The site on this DUF732 domain-containing protein poses a problem of mixed chemistry. Its helices present alanine, glycine and larger hydrophobic residues alongside lysines and acidic side chains. A binder, here a nanobody, has to cover nonpolar surface while accommodating the charged and polar groups around it.

Target sequence: MRVTASLATLLILVGCGSSEDENKLTTKDKAYVKVVREEITGVQDMSDEKLVALAITACEVSSSGENFFETIRKISAYNLTESDASYLTGAAFAAYCPENLEKLDQ

Starting nanobody: QWQLVESGGGLVQAGGSLRLSCTASGFTFPPPLMGWYRQTAGNEREWVAFIFGEDLANYADSVKGRFTISRDNAKNTVYLQMNSLKPEDTAVYYCAAVDVGINGRRHWGQGTPVTVSS

The predicted pose of the binder on its target:
Amino acid sequence: MRVTASLATLLILVGCGSSEDENKLTTKDKAYVKVVREEITGVQDMSDEKLVALAITACEVSSSGENFFETIRKISAYNLTESDASYLTGAAFAAYCPENLEKLDQ
Amino acid sequence: QWQLVESGGGLVQAGGSLRLSCTASGFTFPPPLMGWYRQTAGNEREWVAFIFGEDLANYADSVKGRFTISRDNAKNTVYLQMNSLKPEDTAVYYCAAVDVGINGRRHWGQGTPVTVSS
């Protein structure tokens, strides 16, 4: 499937099937990115898509059973201070996994 | 001292509307997360709606499309507009604010009762 040189272009389907460089952000994604960029200086060099992916990672880590402190530790490994990782994790929970909001003060 | 003061609760007929308000004071910066929980007799509190920062809102499935949360940063107040109320929305509604961080704490108002009758 990675062989595109033949212009056989994933002819497979109606869609273009090209790279997903043009990922579209939902309204929720845009709201999340906005609140994170307004508060966190450590994310200036991250793309919007990477910020959203990191939010999903935070939700996955927390939903797997990790507490808030452990989730922050894992998120801070993406070159964020613990303070920035905390804020980002809170925004991520608010946006994508609200069932984890109970963990924000534990 | 963080203080959260709710208002706007009361008795309303099914299909009616109420607007709850919660004003926060006693902190240096606006809490990043504010929202509403509710509690019926004999049950644990459940989240209803919250807003993170200025515009990032989310809702419990049971209230989606009927309730709208908003925030007035100039007044340090969060609102819950409750439309198309049902008897199952009867509860004590609690404002909450969360100080997001490693040592963060959740702060609660005293609650405002809402009764929805047929």

All structures and changes in binding here come from computation, not measurement. Numbering is sequential along each chain and follows no antibody scheme. Each variant is compared with the template, the best design so far.

## Variant 1: R106→Y

What happens when tyrosine replaces R106 in the nanobody's CDR3?

Prediction: The modelled interaction gets weaker. R106 forms a salt bridge and a backbone hydrogen bond with target D105, and also bonds to the backbone of target L101. Tyrosine keeps the L101 bond and lies against target L104 and D105, but gives up the polar links to D105. New contacts elsewhere apparently do not compensate.

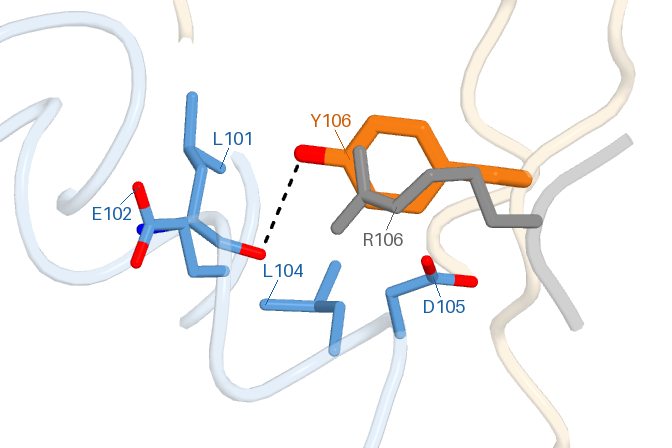
R106→Y, with the old side chain in gray, the new one in orange, and target L101, E102, L104 and D105 in blue. These views use one predicted model apiece and draw its polar contacts as dashes; the description keeps to bonds found in a majority of the models.

## Variant 2: F52→Y

How does adding a hydroxyl to F52 in CDR2 affect the design?

Prediction: The calculation strongly disfavors it. Phenylalanine covers a largely nonpolar patch made of target V35, Y87, G90, A91 and A94, of which tyrosine retains only V35 and A94. Burying a hydroxyl without a partner is costly, which may explain why the ring loses much of this patch.

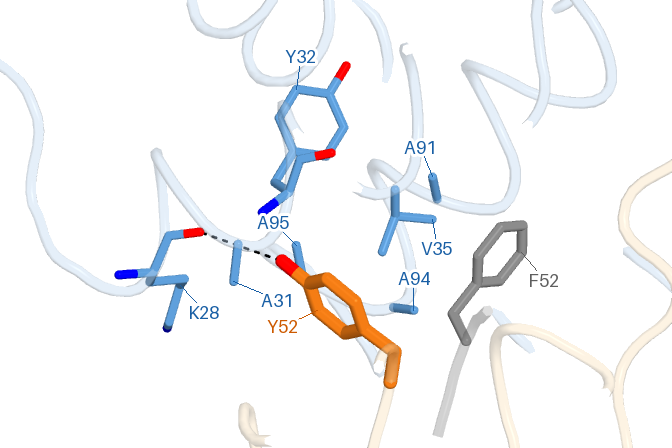
F52→Y among target residues including V35, A91 and A94.

## Variant 3: I102→L

Does it matter if I102 in CDR3 becomes its isomer, leucine?

Prediction: The swap is expected to diminish binding. Isoleucine rests against target F69 and I72, whereas leucine finds no lasting contact. Since the two are similarly hydrophobic, the position of the branch probably matters.

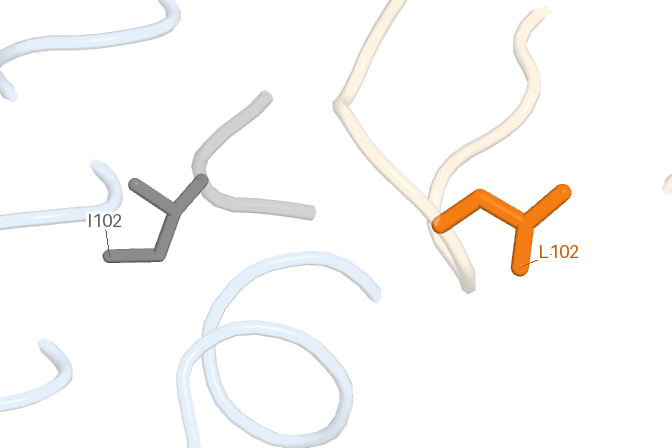
I102→L, with the old binder laid onto the new pose and no target residue close enough to be drawn.

## Variant 4: D55→V

What follows when the charged D55 in CDR2 becomes valine?

Prediction: This mutation is predicted to strengthen binding, and it enters the template. Aspartate makes a salt bridge with target K34, while valine nestles against target A31 and K34. An exposed salt bridge competes with water, and lysine has a long hydrocarbon stem, so nonpolar contact may be worth more here than charge pairing.

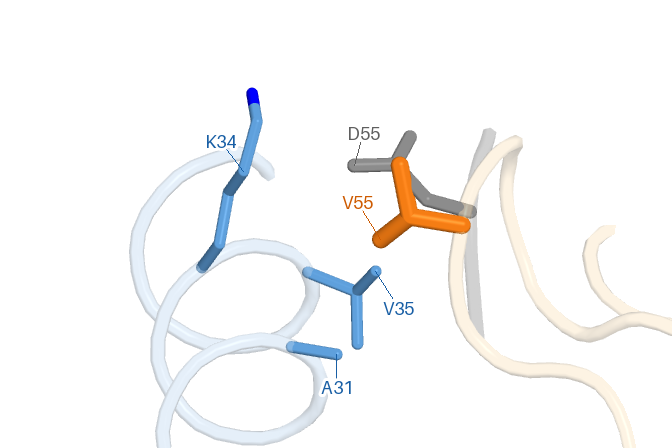
D55→V beside target A31, K34 and V35.

## Variant 5: V55→I

What does one more carbon do at the same position?

Prediction: Computed binding is about the same, so valine stays. Isoleucine keeps the contact with target A31 and exchanges K34 for V35. This looks like an even trade between nonpolar contacts.

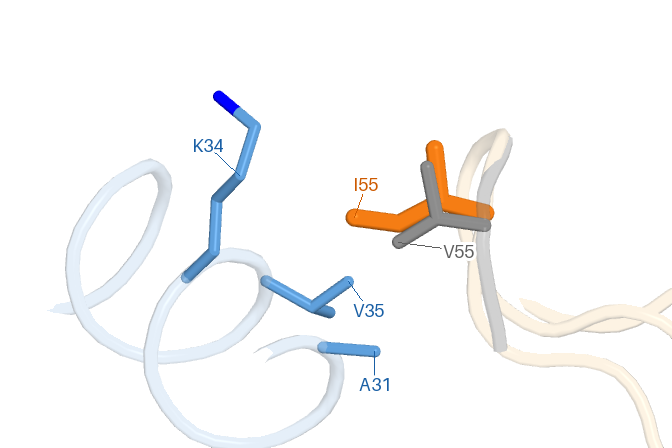
V55→I beside target A31, K34 and V35.

## Variant 6: R106→L

How does the nonpolar leucine fare in place of R106 in CDR3?

Prediction: It underperforms in silico by a wide margin. Leucine cannot reproduce arginine's salt bridge to target D105 or its side-chain hydrogen bond to the L101 backbone. However, the calculation finds no reliable arrangement for this complex, so contacts cannot establish the cause.

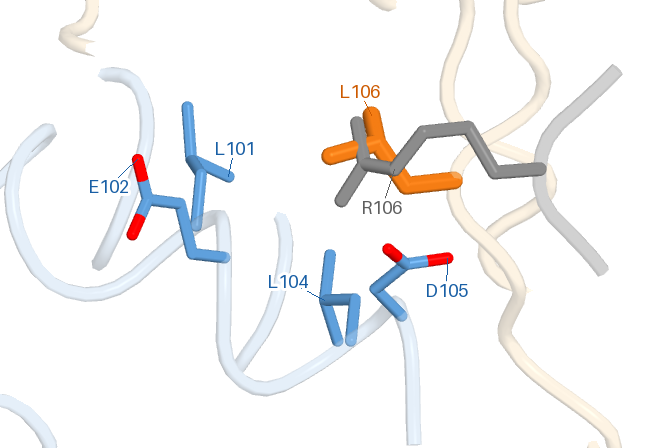
R106→L with target L101, E102, L104 and D105.

## Variant 7: A57→T

What is the effect of threonine in place of A57 in CDR2?

Prediction: The modelled interaction gets stronger, and T57 joins V55 in the template. Both alanine and threonine only graze target K28, so the contacts do not explain the gain. A β-branched residue might steady the loop, but that is conjecture.

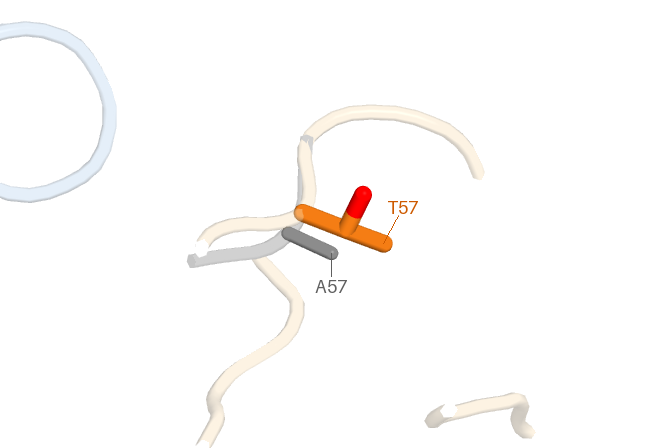
A57→T, with no target residue near enough to be drawn.

## Variant 8: V100→F

What if V100 in CDR3 grows into a phenylalanine?

Prediction: Binding is predicted to weaken sharply. Valine only brushes the target, whereas phenylalanine presses against target Y87, G90, A91 and L104 and makes a backbone hydrogen bond to S86. Meanwhile, binder F52 loses target Y87 and G90, and binder V55 loses A31. The new ring seems to compete for surface that F52 already occupies.

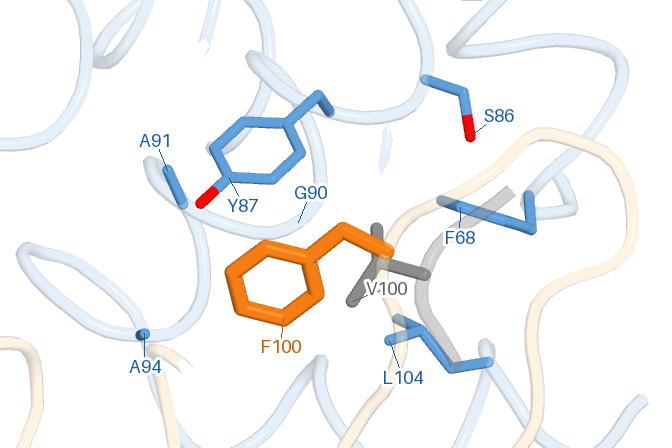
V100→F among target residues including S86, Y87, G90, A91 and L104.

## Variant 9: R106→L with T57

How does leucine at binder position 106 behave now that the template carries T57?

Prediction: This time the calculation shows little difference, and arginine is retained. Leucine loses the salt bridge but sits against target L104 and D105, and its backbone hydrogen-bonds to that of L104. Binder L33 also gains target A94 and L101, and binder Y37 reaches E102, which may offset the losses. The salt bridge thus appears dispensable in this setting, though the contacts do not show why T57 should alter the result.

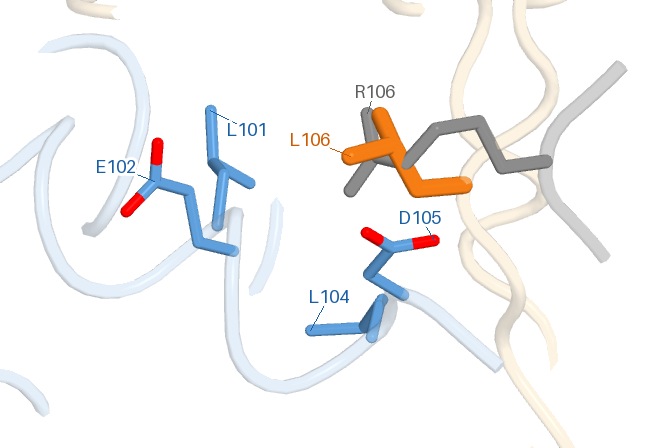
R106→L near target L101, E102, L104 and D105.

## Variant 10: N58→Y

What comes of exchanging N58 in CDR2 for tyrosine?

Prediction: The modelled interaction becomes much weaker. Asparagine hydrogen-bonds to target K28 and the backbone of A94. Tyrosine bonds to the A94 and A95 backbone and reaches target P98, but drops the K28 bond. Binder W47 also loses P98, and binder F52 loses Y87 and G90, suggesting that the bulky ring disturbs its neighbors.

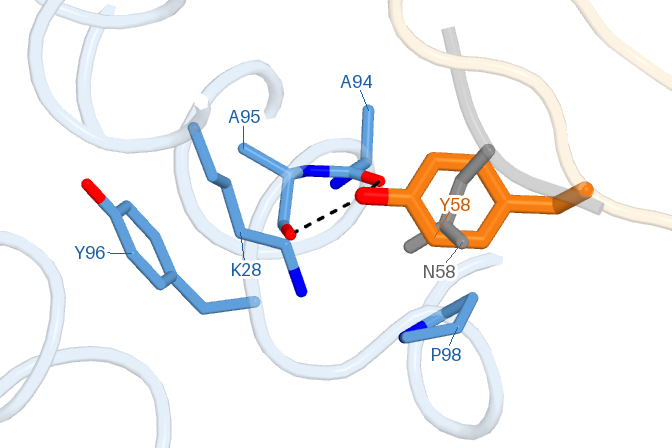
N58→Y with target K28, A94, A95, Y96 and P98.

## Variant 11: F52→H

How does a histidine ring compare with F52 in CDR2?

Prediction: Histidine is disfavored by the calculation. It holds on to target V35 and A91 but not Y87, G90 or A94, and binder P32 loses Y87 as well. As with tyrosine, a more polar ring covers less of the patch, which points to a preference for a nonpolar aromatic.

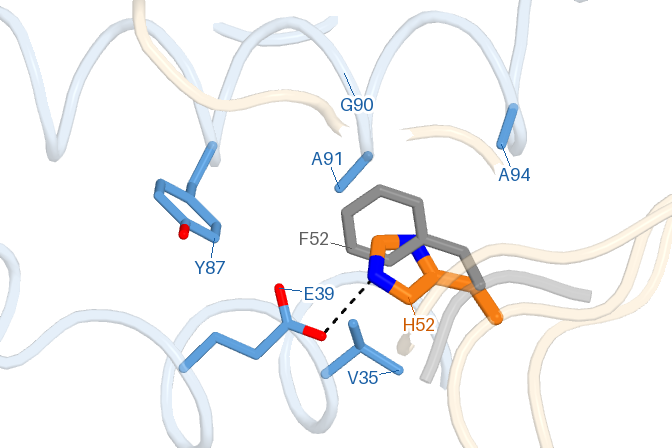
F52→H among target V35, E39, Y87, G90, A91 and A94.

## Variant 12: V98→A

What does trimming V98 in CDR3 to alanine do?

Prediction: The variant outperforms the template in silico, so A98 is carried forward with V55 and T57. Valine leans on target L104, which alanine hardly reaches. Elsewhere, binder L33 gains target L101, and binder V100 gains Y87 and a backbone hydrogen bond to S86, although binder L56 loses A91 and R106 loses its bond to L101. The smaller side chain may let CDR3 settle differently, but similar gains appear in disfavored variants, so they are not a full explanation.

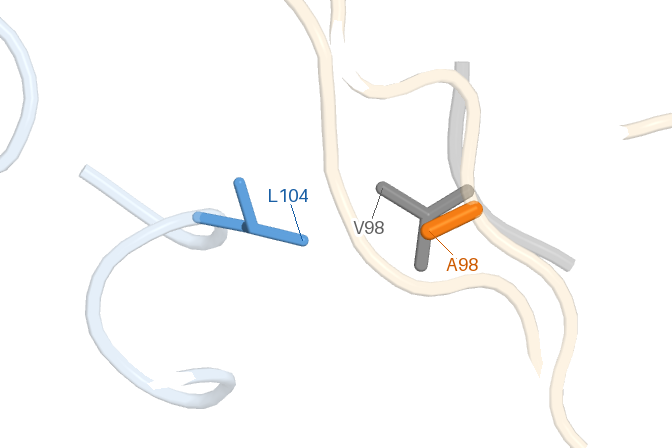
V98→A next to target L104.

## Variant 13: V100→F with A98

With alanine now at binder position 98, what does phenylalanine do at position 100?

Prediction: Again it is expected to diminish binding greatly. Valine now contacts target Y87 and G90 and already makes the backbone bond to S86. Phenylalanine adds target A91 and L104, but binder F52 loses G90 and binder V55 loses A31 and K34. Extra contact in CDR3 once more seems to come at the expense of CDR2.

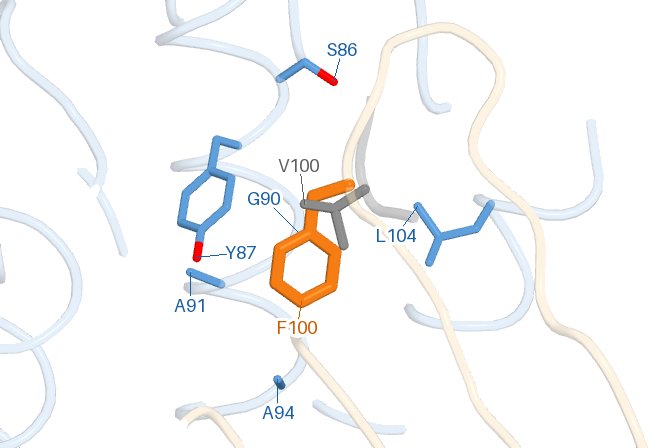
V100→F with target S86, Y87, G90, A91, A94 and L104.

## Variant 14: N58→Y with A98

How does the current template respond to tyrosine at binder position 58?

Prediction: The mutation is heavily disfavored by the calculation. Here asparagine hydrogen-bonds to target K28 and the backbone of A94 and A95. The variant cannot be placed on the target with confidence, so its contacts are unknown, but the outcome agrees with variant 10.

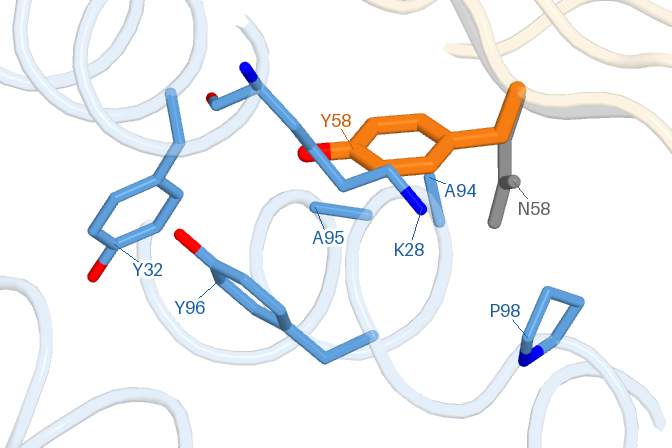
N58→Y laid onto the earlier design's pose, with target residues including K28, A94, A95 and P98.

## Variant 15: G53→R

What happens when G53 in CDR2 acquires an arginine side chain?

Prediction: Modelled binding hardly changes, and glycine remains. Glycine has no persistent contact, while arginine touches target V35, forms a salt bridge with E39 and hydrogen-bonds to Y87. Binder P32 loses Y87, however. That loss, plus the cost of desolvating and ordering a flexible side chain, may cancel the gains.

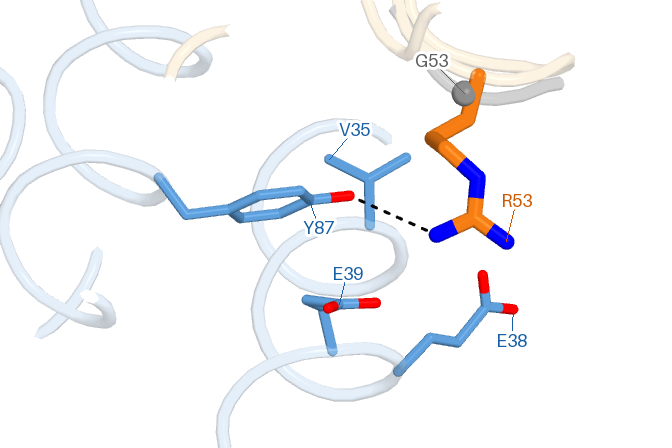
G53→R near target V35, E38, E39 and Y87.

## Variant 16: R105→K

Does lysine behave differently from R105 in CDR3?

Prediction: The two perform about equally in silico, so the template keeps arginine. Each only skims target L104 and D105. With the charge preserved and so little contact, there is probably little to change.

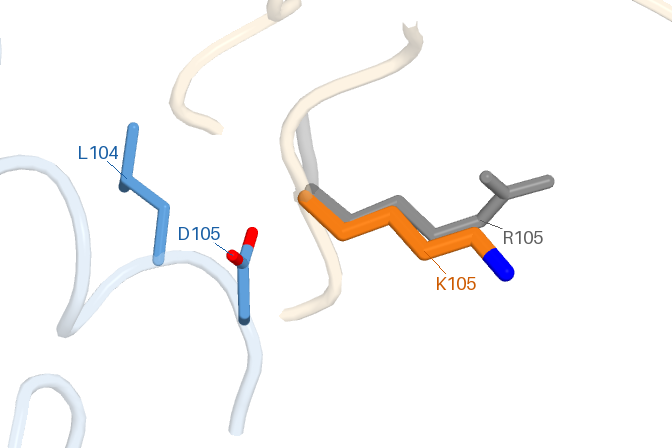
R105→K near target L104 and D105.

## The resulting design

The best design overall carries D55→V, A57→T and V98→A. It is predicted to bind much more strongly than the starting nanobody, and its interface is modelled with confidence.

Final sequence: QWQLVESGGGLVQAGGSLRLSCTASGFTFPPPLMGWYRQTAGNEREWVAFIFGEVLTNYADSVKGRFTISRDNAKNTVYLQMNSLKPEDTAVYYCAAADVGINGRRHWGQGTPVTVSS

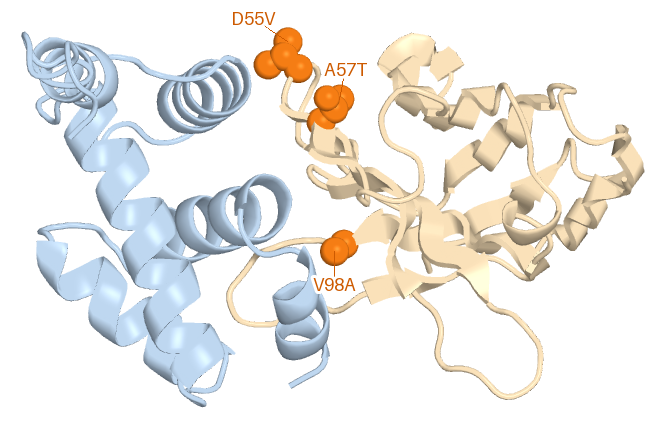
The whole final complex, with the target in pale blue, the binder in pale orange and the side chains that differ from the start as orange spheres.

## What this target wants from a binder

The predictions favor a mostly nonpolar interface built around CDR2. Binder F52 covers target V35, Y87, G90, A91 and A94, and phenylalanine is preferred there over tyrosine or histidine. Position 55 suits valine or isoleucine beside target A31, and position 58 suits the compact, hydrogen-bonding asparagine. Threonine is favored over alanine at 57 for reasons that remain unclear. Binder P32, L33, W47, F50 and L56 supply further nonpolar contact, though none is varied here.

In CDR3, the calculations favor alanine at 98, valine at 100 and isoleucine at 102, next to target F69. Arginine at 106 pairs with target D105 and is the most consistent choice, although leucine matches it in one template.

The predictions argue against polar rings at 52 and large aromatics at 58 or 100. They also caution against judging a mutation by its own new contacts: an added salt bridge can bring no computed gain, and a larger side chain can cost its neighbors their place on the target.